# A nanobody against the helical face of a helix-turn-helix regulator

The starting design is a nanobody (VHH) that lies across neighbouring helices of a helix-turn-helix transcriptional regulator from Bacillaceae. All structures here are predicted, and the effect of each edit is inferred from computation rather than measured. Residues are numbered sequentially along each chain, not by an antibody scheme.

Target sequence: MVHYEPSSFHLIREIKRMMTEKEYYFLLRRKKKITHIEIAKHIGCSQSLISRYERGNSDMSKIKIEKYRSYIDQK

Starting nanobody: QVQLVESGGGLVQPGGSLRLSCAASGFDFDSVTMSWVRQAPGEGFEWVSSISSRGRTRDGDSAKGRFTTSRDDAKNTLYLQMSNLQPEDTGVYYCATLLLGDDFELEFSWGQGTQVTVSS

Here is the predicted structure of the unmutated complex.
């Protein structure tokens, strides 16, 4: 059951302040059903790197992050 | 199917403590921000706190210094430890998160809530 009322915009705003670009792209990748294998193939890296990056357990270069986000945006 | 089920509410005296739990399923709990919100009788919703996937918390004014938010990703469970409760903390407490809807817009998801009543 979905509860909606005017104050929900305020609540969404407060929660969005905690949301990073990383979390947003994780949600978007999952929603578009793009796999780690698919992105890893596009970027030229291991799927484990994508997984660790998304979980915050490793970083990726700026170039890899840009390719990751661009692939998700364009699909 | 997304499910959020709150529990642990009850009747306490002023100054008392309660620990709320929220069981989550149907989404990637360990990778999203989770939040507590509440609604007092006859009032709108109030943001209580949020905790990121990495465990960092942000508290609303009503929670600072009294409430502690935590998560156990192995159990897909969000917690709210409340202390020094006062009558104005009375209300229904909801566990909530933002997920993407089919229109690719962020949509608020929450459970049925758990009642907290602080009364002498």
């Amino acid at each position: 059951m979905v509860h909606y009322e005017p104050s929900s915009f305020h609540l969404i705003r407060e929660i969005k302040r905690m949301m990073t670009e990383k979390e947003y792209y994780f949600l978007l990748r999952r929603k578009k059903k793009i796999t780690h294998i698919e992105i890893a193939k596009h970027i030229g890296c291991s799927q484990s790197l994508i997984s660790r990056y998304e979980r915050g357990n490793s970083d990726m270069s700026k170039i890899k992050i840009e390719k990751y986000r661009s692939y998700i945006d364009q699909k | 199917q997304v499910q959020l089920v709150e529990s642990g509410g009850g009747l306490v005296q002023p100054g008392g403590s309660l620990r709320l739990s929220c069981a989550a399923s149907g989404f990637d709990f360990d990778s999203v921000t989770m939040s507590w919100v509440r609604q007092a009788p006859g009032e709108g919703f109030e943001w209580v706190s949020s905790i990121s996937s990495r465990g960092r918390t942000r508290d609303g004014d009503s929670a600072k210094g009294r409430f502690t938010t935590s998560r156990d990703d192995a159990k897909n469970t969000l917690y709210l430890q409340m202390s020094n409760l006062q009558p104005e903390d009375t209300g229904v407490y909801y566990c909530a998160t933002l997920l993407l809807g089919d229109d690719f817009e962020l949509e608020f998801s929450w459970g049925q809530g758990t009642q907290v009543t602080v009364s002498s």

The binder's Leu98 and Phe108, helped by framework residues, cover a hydrophobic strip formed by the target's Leu11, Ile12 and Ile15. In the middle of CDR3, Leu100 and Phe104 rest on the next helix, around target Leu28 and Lys31. Polar contacts accompany this packing: binder Thr33 hydrogen-bonds to target Glu23, and binder Asp28, Arg58 and Asp102 form salt bridges with target Arg30, Glu14 and Lys31, respectively.

## CDR3 across the helices

Round 1 tests F104H. Judged against the running best, here the starting design, it confers greatly diminished predicted binding. Binder Phe104 lies against target Leu28, Lys31 and Lys32, and lysine offers a ring a stretch of hydrocarbon below its charged tip. Histidine, smaller and more polar, may suit that surface poorly, but the variant cannot be placed reliably enough to tell.

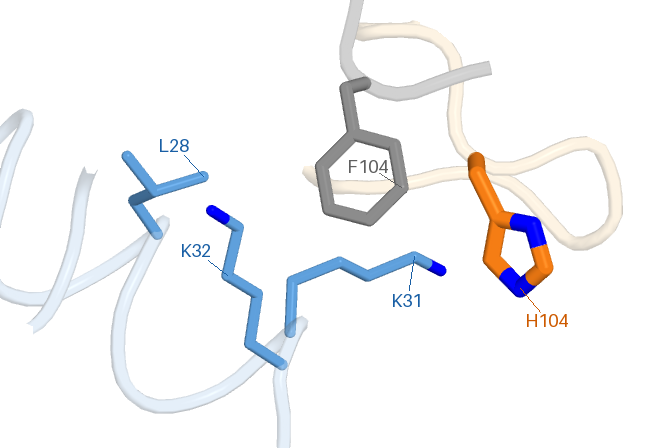
F104H laid onto the earlier design's pose, with the old side chain gray, the new one orange, and target Leu28, Lys31 and Lys32 blue. Dashes in these pictures mark polar contacts in a single prediction; a bond that most other predictions lack is treated as absent in the text.

In round 2, the computed outcome of R58K/L98E/F108Y is a severely destabilized complex. The edits replace the arginine paired with target Glu14 and both CDR3 residues covering target Ile12 and Ile15. Burying a glutamate on that nonpolar strip is probably costly, although no dependable pose emerges and the blame cannot be divided among the edits.

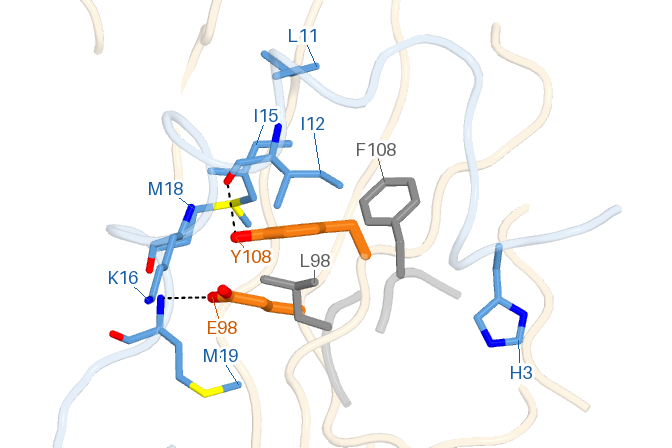
L98E and F108Y beside target Leu11, Ile12, Ile15, Lys16 and Met19.

Round 3 brings L100I, which raises predicted binding. Binder Ile100 keeps the leucine's contacts with target Leu27, Leu28 and Lys31 and also reaches Tyr24. Binder Val32 now meets target Leu27 and binder Leu106 meets target Tyr24, while binder Arg54 stops resting on target Gly56. Branching closer to the backbone seems to fit this hydrophobic patch better. The variant becomes the running best.

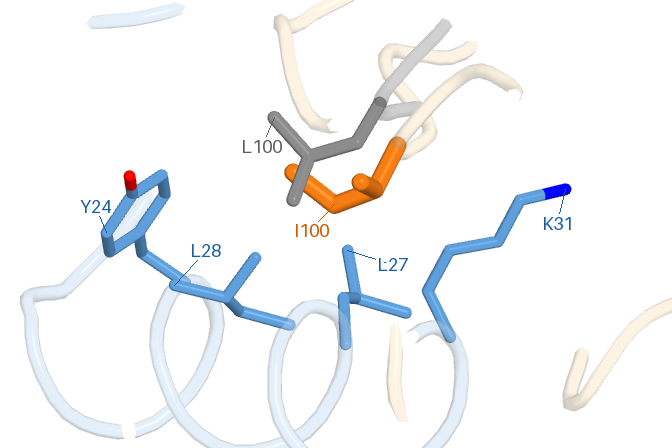
L100I among target Tyr24, Leu27, Leu28 and Lys31.

L106K, in round 4, seems to leave predicted affinity intact. The lysine touches target Met19 and Tyr24 as the leucine does, presumably using its methylene groups. Elsewhere, binder Arg54 gains a hydrogen bond to the backbone of target Gly56, and some packing on target Leu11 and Ile15 is lost. With no net advantage, the edit is not kept.

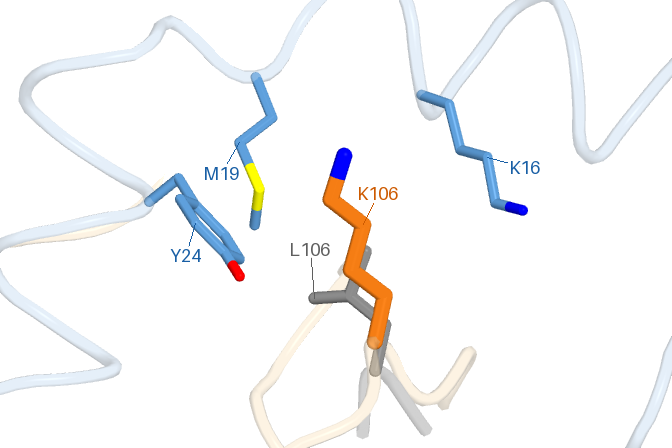
L106K near target Lys16, Met19 and Tyr24.

## Around target Phe26, Arg30 and Lys31

Round 5 assesses D28N, and the variant is predicted to bind about as strongly as the running best. Binder Asn28 stays against target Phe26 and trades the aspartate's salt bridge with target Arg30 for a hydrogen bond. A neutral partner apparently serves this arginine about as well as a charged one. The running best retains Asp28.

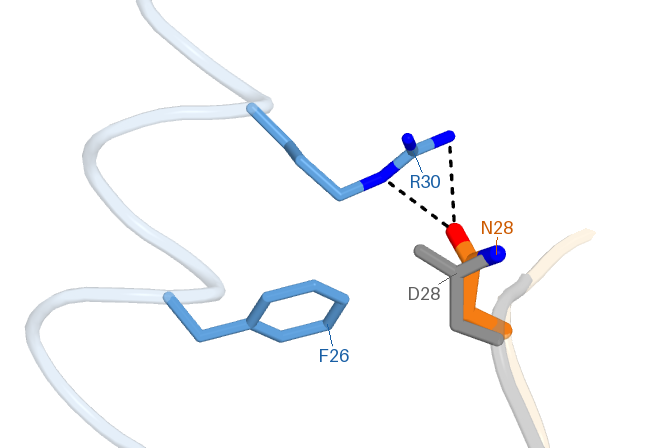
D28N beside target Phe26 and Arg30.

Judged against the running best, D28Q in round 6 confers essentially no change in modelled binding. The longer amide still touches target Phe26 but no longer engages Arg30, while binder Phe45 picks up a contact with target Glu5. The salt bridge therefore seems to contribute little, as is common where water competes for both charges. This edit is also set aside.

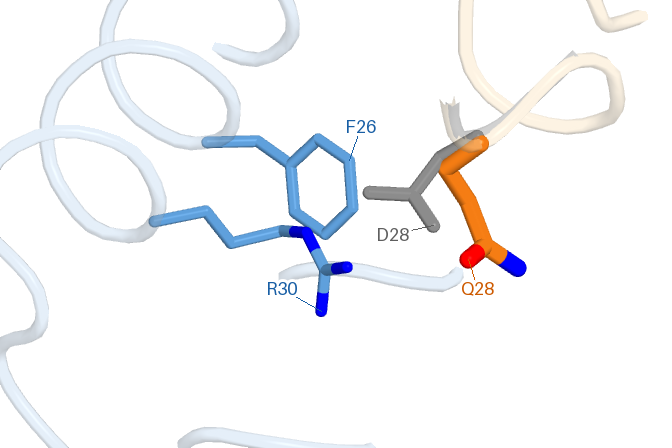
D28Q beside target Phe26 and Arg30.

The computed outcome of F104Y, in round 7, is a complex of much the same stability. Tyrosine preserves the contacts with target Leu28, Lys31 and Lys32, and binder Phe45 adds one with target Tyr4. Read alongside the histidine result, this suggests that the site favors a six-membered aromatic ring and has room for a hydroxyl. Phe104 stays in the binder.

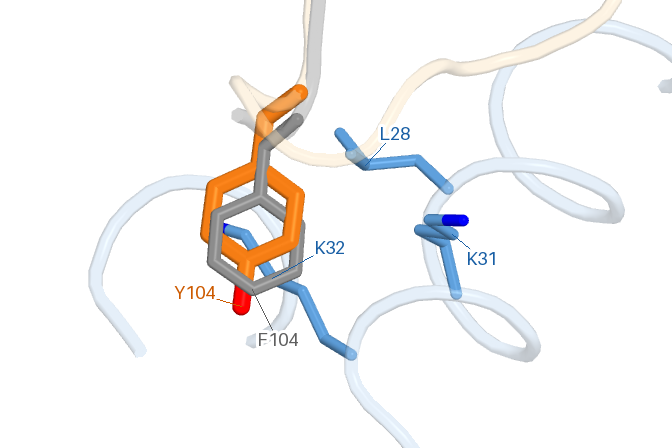
F104Y against target Leu28, Lys31 and Lys32.

## The helix bearing target Leu11 and Met18, and the periphery

In round 8, F108I raises predicted binding. The binder's phenylalanine sits against target Leu11, Ile12 and Ile15, whereas isoleucine only grazes those residues and Ser8. The contacts alone do not explain the gain, though a smaller aliphatic group may let the surrounding surfaces settle more comfortably. F108I joins L100I in the running best.

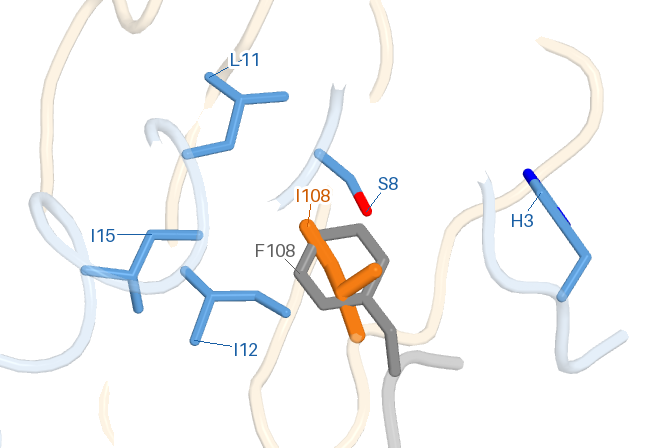
F108I near target Ser8, Leu11, Ile12 and Ile15.

S50E/R58N/S109N, in round 9, seems to diminish predicted affinity sharply. Binder Asn58 loses the arginine's salt bridge to target Glu14 and its hydrogen bond to that residue's backbone, and scarcely reaches target Met18. Binder Glu50 still touches Met18 but brings a charge to it, and binder position 109 makes no lasting contact. Removing a positive charge and adding a negative one near a target glutamate is a plausible cause, although no edit is isolated. All are discarded.

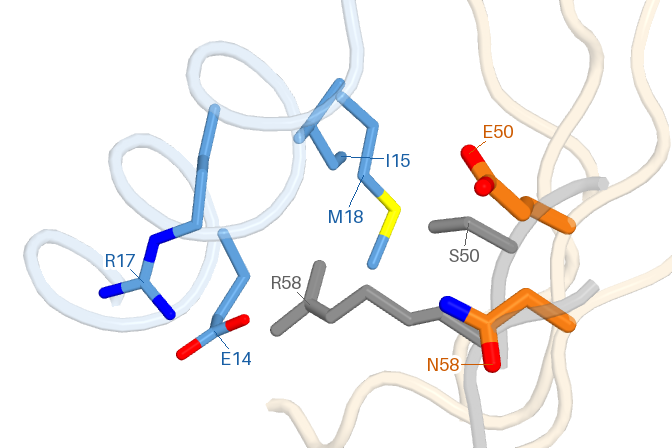
R58N and S50E with target Glu14, Ile15, Arg17 and Met18.

Round 10 moves to CDR1 with D30G, which, judged against the running best, confers no appreciable change in predicted binding. Neither residue has a persistent contact with the target. The nearby salt bridge between binder Asp28 and target Arg30 disappears, a further sign that it is dispensable. The glycine is not carried forward.

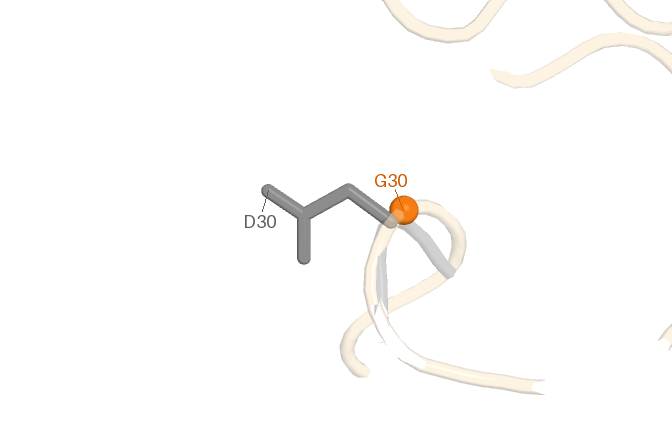
D30G, with no target residue close enough to be drawn.

For I108Y, in round 11, the computed outcome is a strongly destabilized complex. Tyrosine restores fuller contact with target Leu11, Ile12 and Ile15, and binder Phe45 gains target Pro6, so more contact need not mean a better fit. Bulk may be part of the cost, since phenylalanine also trails isoleucine, and the hydroxyl may have to shed water against a nonpolar surface. The binder keeps Ile108.

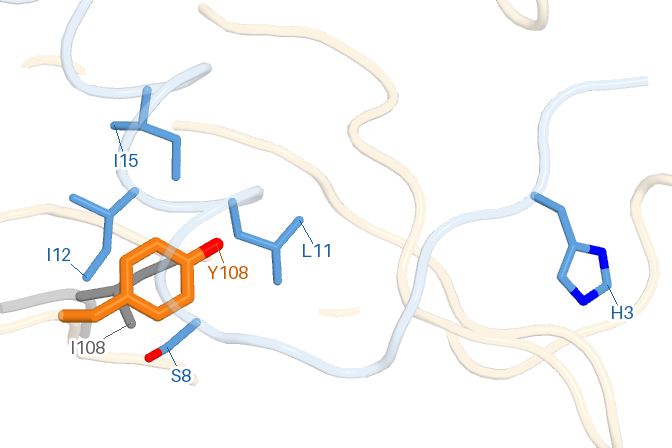
I108Y near target Ser8, Leu11, Ile12 and Ile15.

Round 12 combines S52H/L98A/I108E, and here predicted binding is lowered. Of the leucine's target partners Ile12, Ile15, Lys16 and Met19, binder Ala98 retains only Ile15. Binder Glu108 lies on target Leu11 and Ile12 and hydrogen-bonds to the Leu11 backbone. The nanobody shifts, and its His52 gains a hydrogen bond to target Glu23 as its Thr33 loses one. The new polar bonds probably fail to repay the lost hydrophobic cover, and the set is dropped.

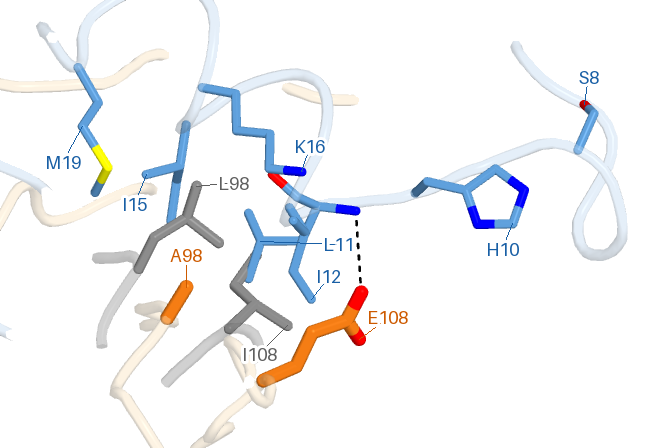
L98A and I108E with target Leu11, Ile12, Ile15, Lys16 and Met19.

## Target Glu23 and the turn at Met19

Round 13 assesses T33D, and the variant is predicted to bind far less strongly than the running best. Binder Thr33 touches target Met18 and hydrogen-bonds to target Glu23 through both backbone and side chain. Aspartate loses these contacts and sets its carboxylate next to the glutamate's. Exchanging a hydrogen-bond donor for a repelling charge is the likely cause, and threonine is retained.

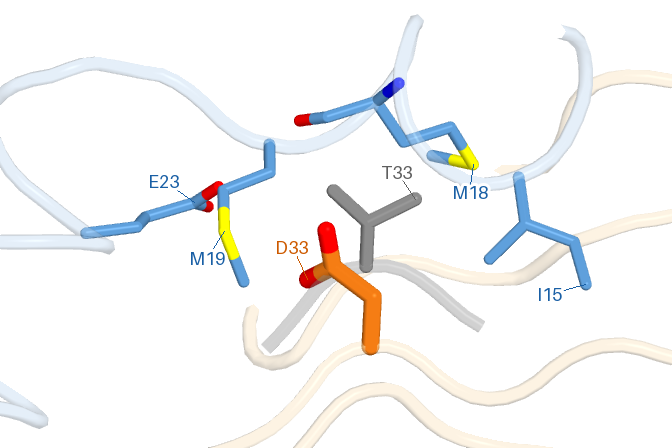
T33D among target Ile15, Met18, Met19 and Glu23.

V32L/L106I/S109T, in round 14, seems to leave modelled affinity about where it is. Binder Leu32 keeps target Leu27 and adds Glu23, while binder Ile106 keeps target Lys16 and Tyr24 but gives up Met19. Binder Thr109, like the serine, has no regular partner. These conservative edits may each be neutral or may offset one another, and none is adopted.

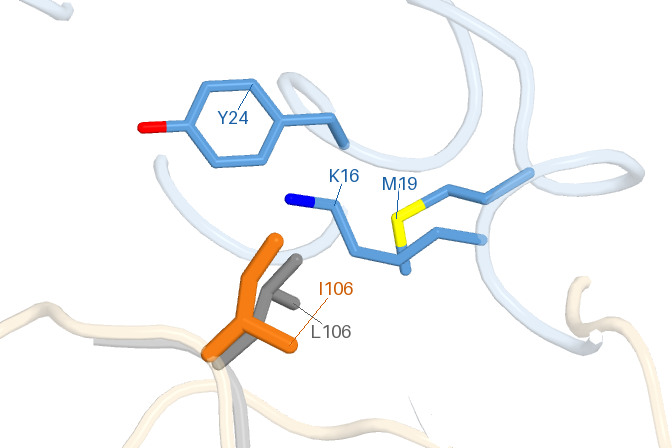
L106I near target Lys16, Met19 and Tyr24.

Judged against the running best, T33K/R58Y/F104Y in round 15 confers greatly diminished predicted binding. Binder Lys33 forms a salt bridge with target Glu23 and a hydrogen bond to the Met18 backbone. However, binder Tyr58 loses the arginine's hold on target Glu14, and the nanobody moves, giving up CDR1 contacts with target Ile15, Phe26 and Leu27. F104Y is neutral in round 7 and keeps its contacts here, so suspicion falls on the other edits, separately or together. The running best stands.

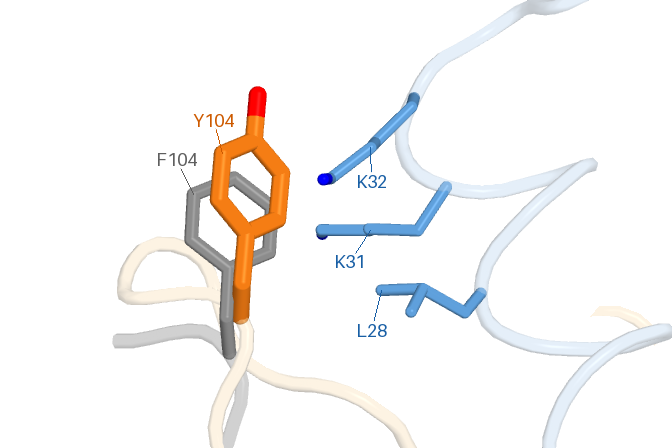
F104Y with target Leu28, Lys31 and Lys32.

In round 16, the computed outcome of L98N is a much less stable complex. Binder Asn98 still touches target Ile15 and Met19 and hydrogen-bonds to the Ile15 backbone, but it loses Ile12 and Lys16. Binder Ser35 and Leu106 also part from target Ile15 and Tyr24, respectively. Because asparagine resembles leucine in shape, the result points to a need for nonpolar character here, and leucine stays.

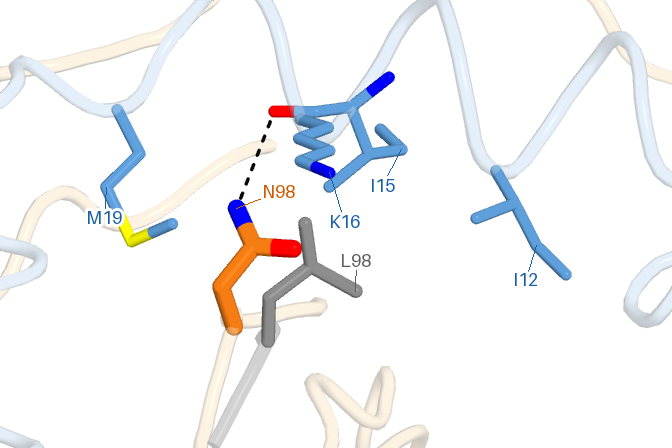
L98N among target Ile12, Ile15, Lys16 and Met19.

## CDR1 along target Phe26

Round 17 introduces D28P/S52N/E105F, which raises predicted binding. Binder Pro28 rests against target Phe26 and Arg30 without a salt bridge. Binder Asn52 touches target Met18 as the serine does, position 105 remains without a consistent partner, and binder Phe104 loses target Leu28. Proline may stiffen CDR1 in a useful shape, but the contacts offer no clear explanation and no single edit can take the credit. The whole set enters the running best.

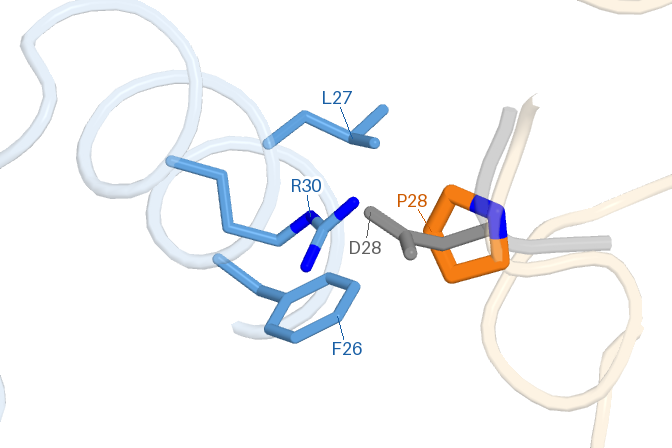
D28P beside target Phe26, Leu27 and Arg30.

S31N/T33E/G101D, in round 18, seems to diminish predicted affinity greatly. Binder Asn31 and Glu33 gain hydrogen bonds to the target backbone at Glu54 and Met19, respectively, while binder Asp101, like the glycine, only brushes target Lys31. Binder Glu33 keeps its backbone bond to target Glu23 but replaces the side-chain bond with a like charge. The parallel with T33D makes repulsion a likely contributor, though the other edits may also matter. The variant is not kept.

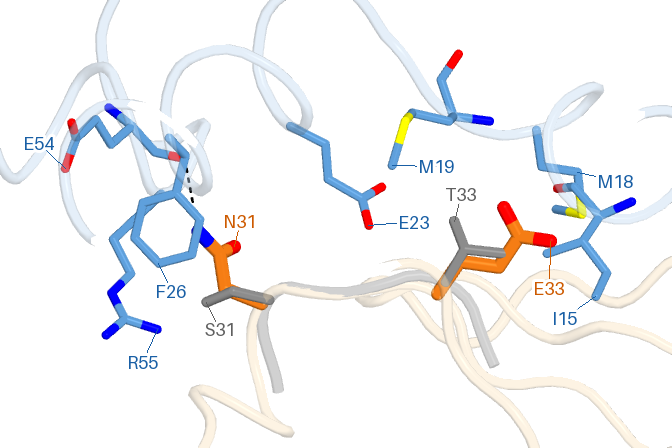
T33E and S31N with target Met18, Met19, Glu23, Phe26 and Glu54.

## The interface as a whole

The overall best design is the one from round 17. It carries D28P/S52N/L100I/E105F/F108I and is predicted to bind far better than the starting nanobody, with a confidently modelled interface.

Final nanobody: QVQLVESGGGLVQPGGSLRLSCAASGFPFDSVTMSWVRQAPGEGFEWVSSINSRGRTRDGDSAKGRFTTSRDDAKNTLYLQMSNLQPEDTGVYYCATLLIGDDFFLEISWGQGTQVTVSS

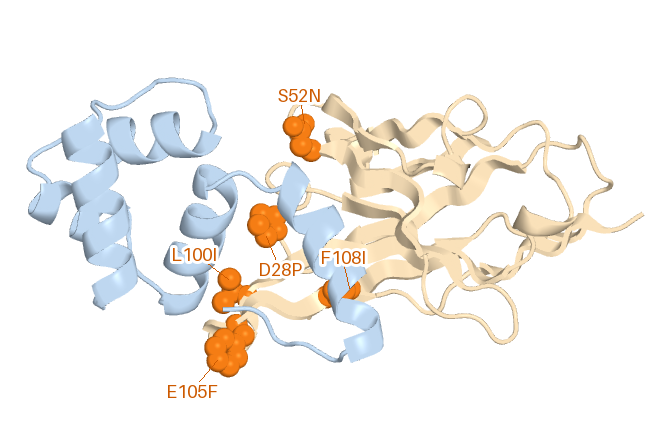
The whole final complex, with the target pale blue, the binder pale orange and the side chains that differ from the start as orange spheres.

The predictions favor aliphatic side chains over this target's hydrophobic surfaces: binder Leu98 on target Ile12 and Ile15, binder Ile108 by target Leu11 and Ile12, and binder Ile100 among target Tyr24, Leu27 and Leu28. At binder position 104 they favor phenylalanine or tyrosine against target Lys31 and Lys32. Among polar contacts, they favor binder Thr33 as a neutral hydrogen-bond donor to target Glu23. Binder Arg58 opposite target Glu14 also appears worth keeping, although it is only ever replaced alongside other edits.

The edges allow more freedom. Binder position 28 keeps contact with target Phe26 through each substitution and needs no charge, with proline present in the best design, and position 106 accepts lysine as well as leucine. The predictions disfavor an acid at binder position 33, a polar residue at 98, histidine at 104 and an aromatic ring at 108, especially tyrosine. They give no support to adding hydrogen bonds or salt bridges at the expense of the hydrophobic fit.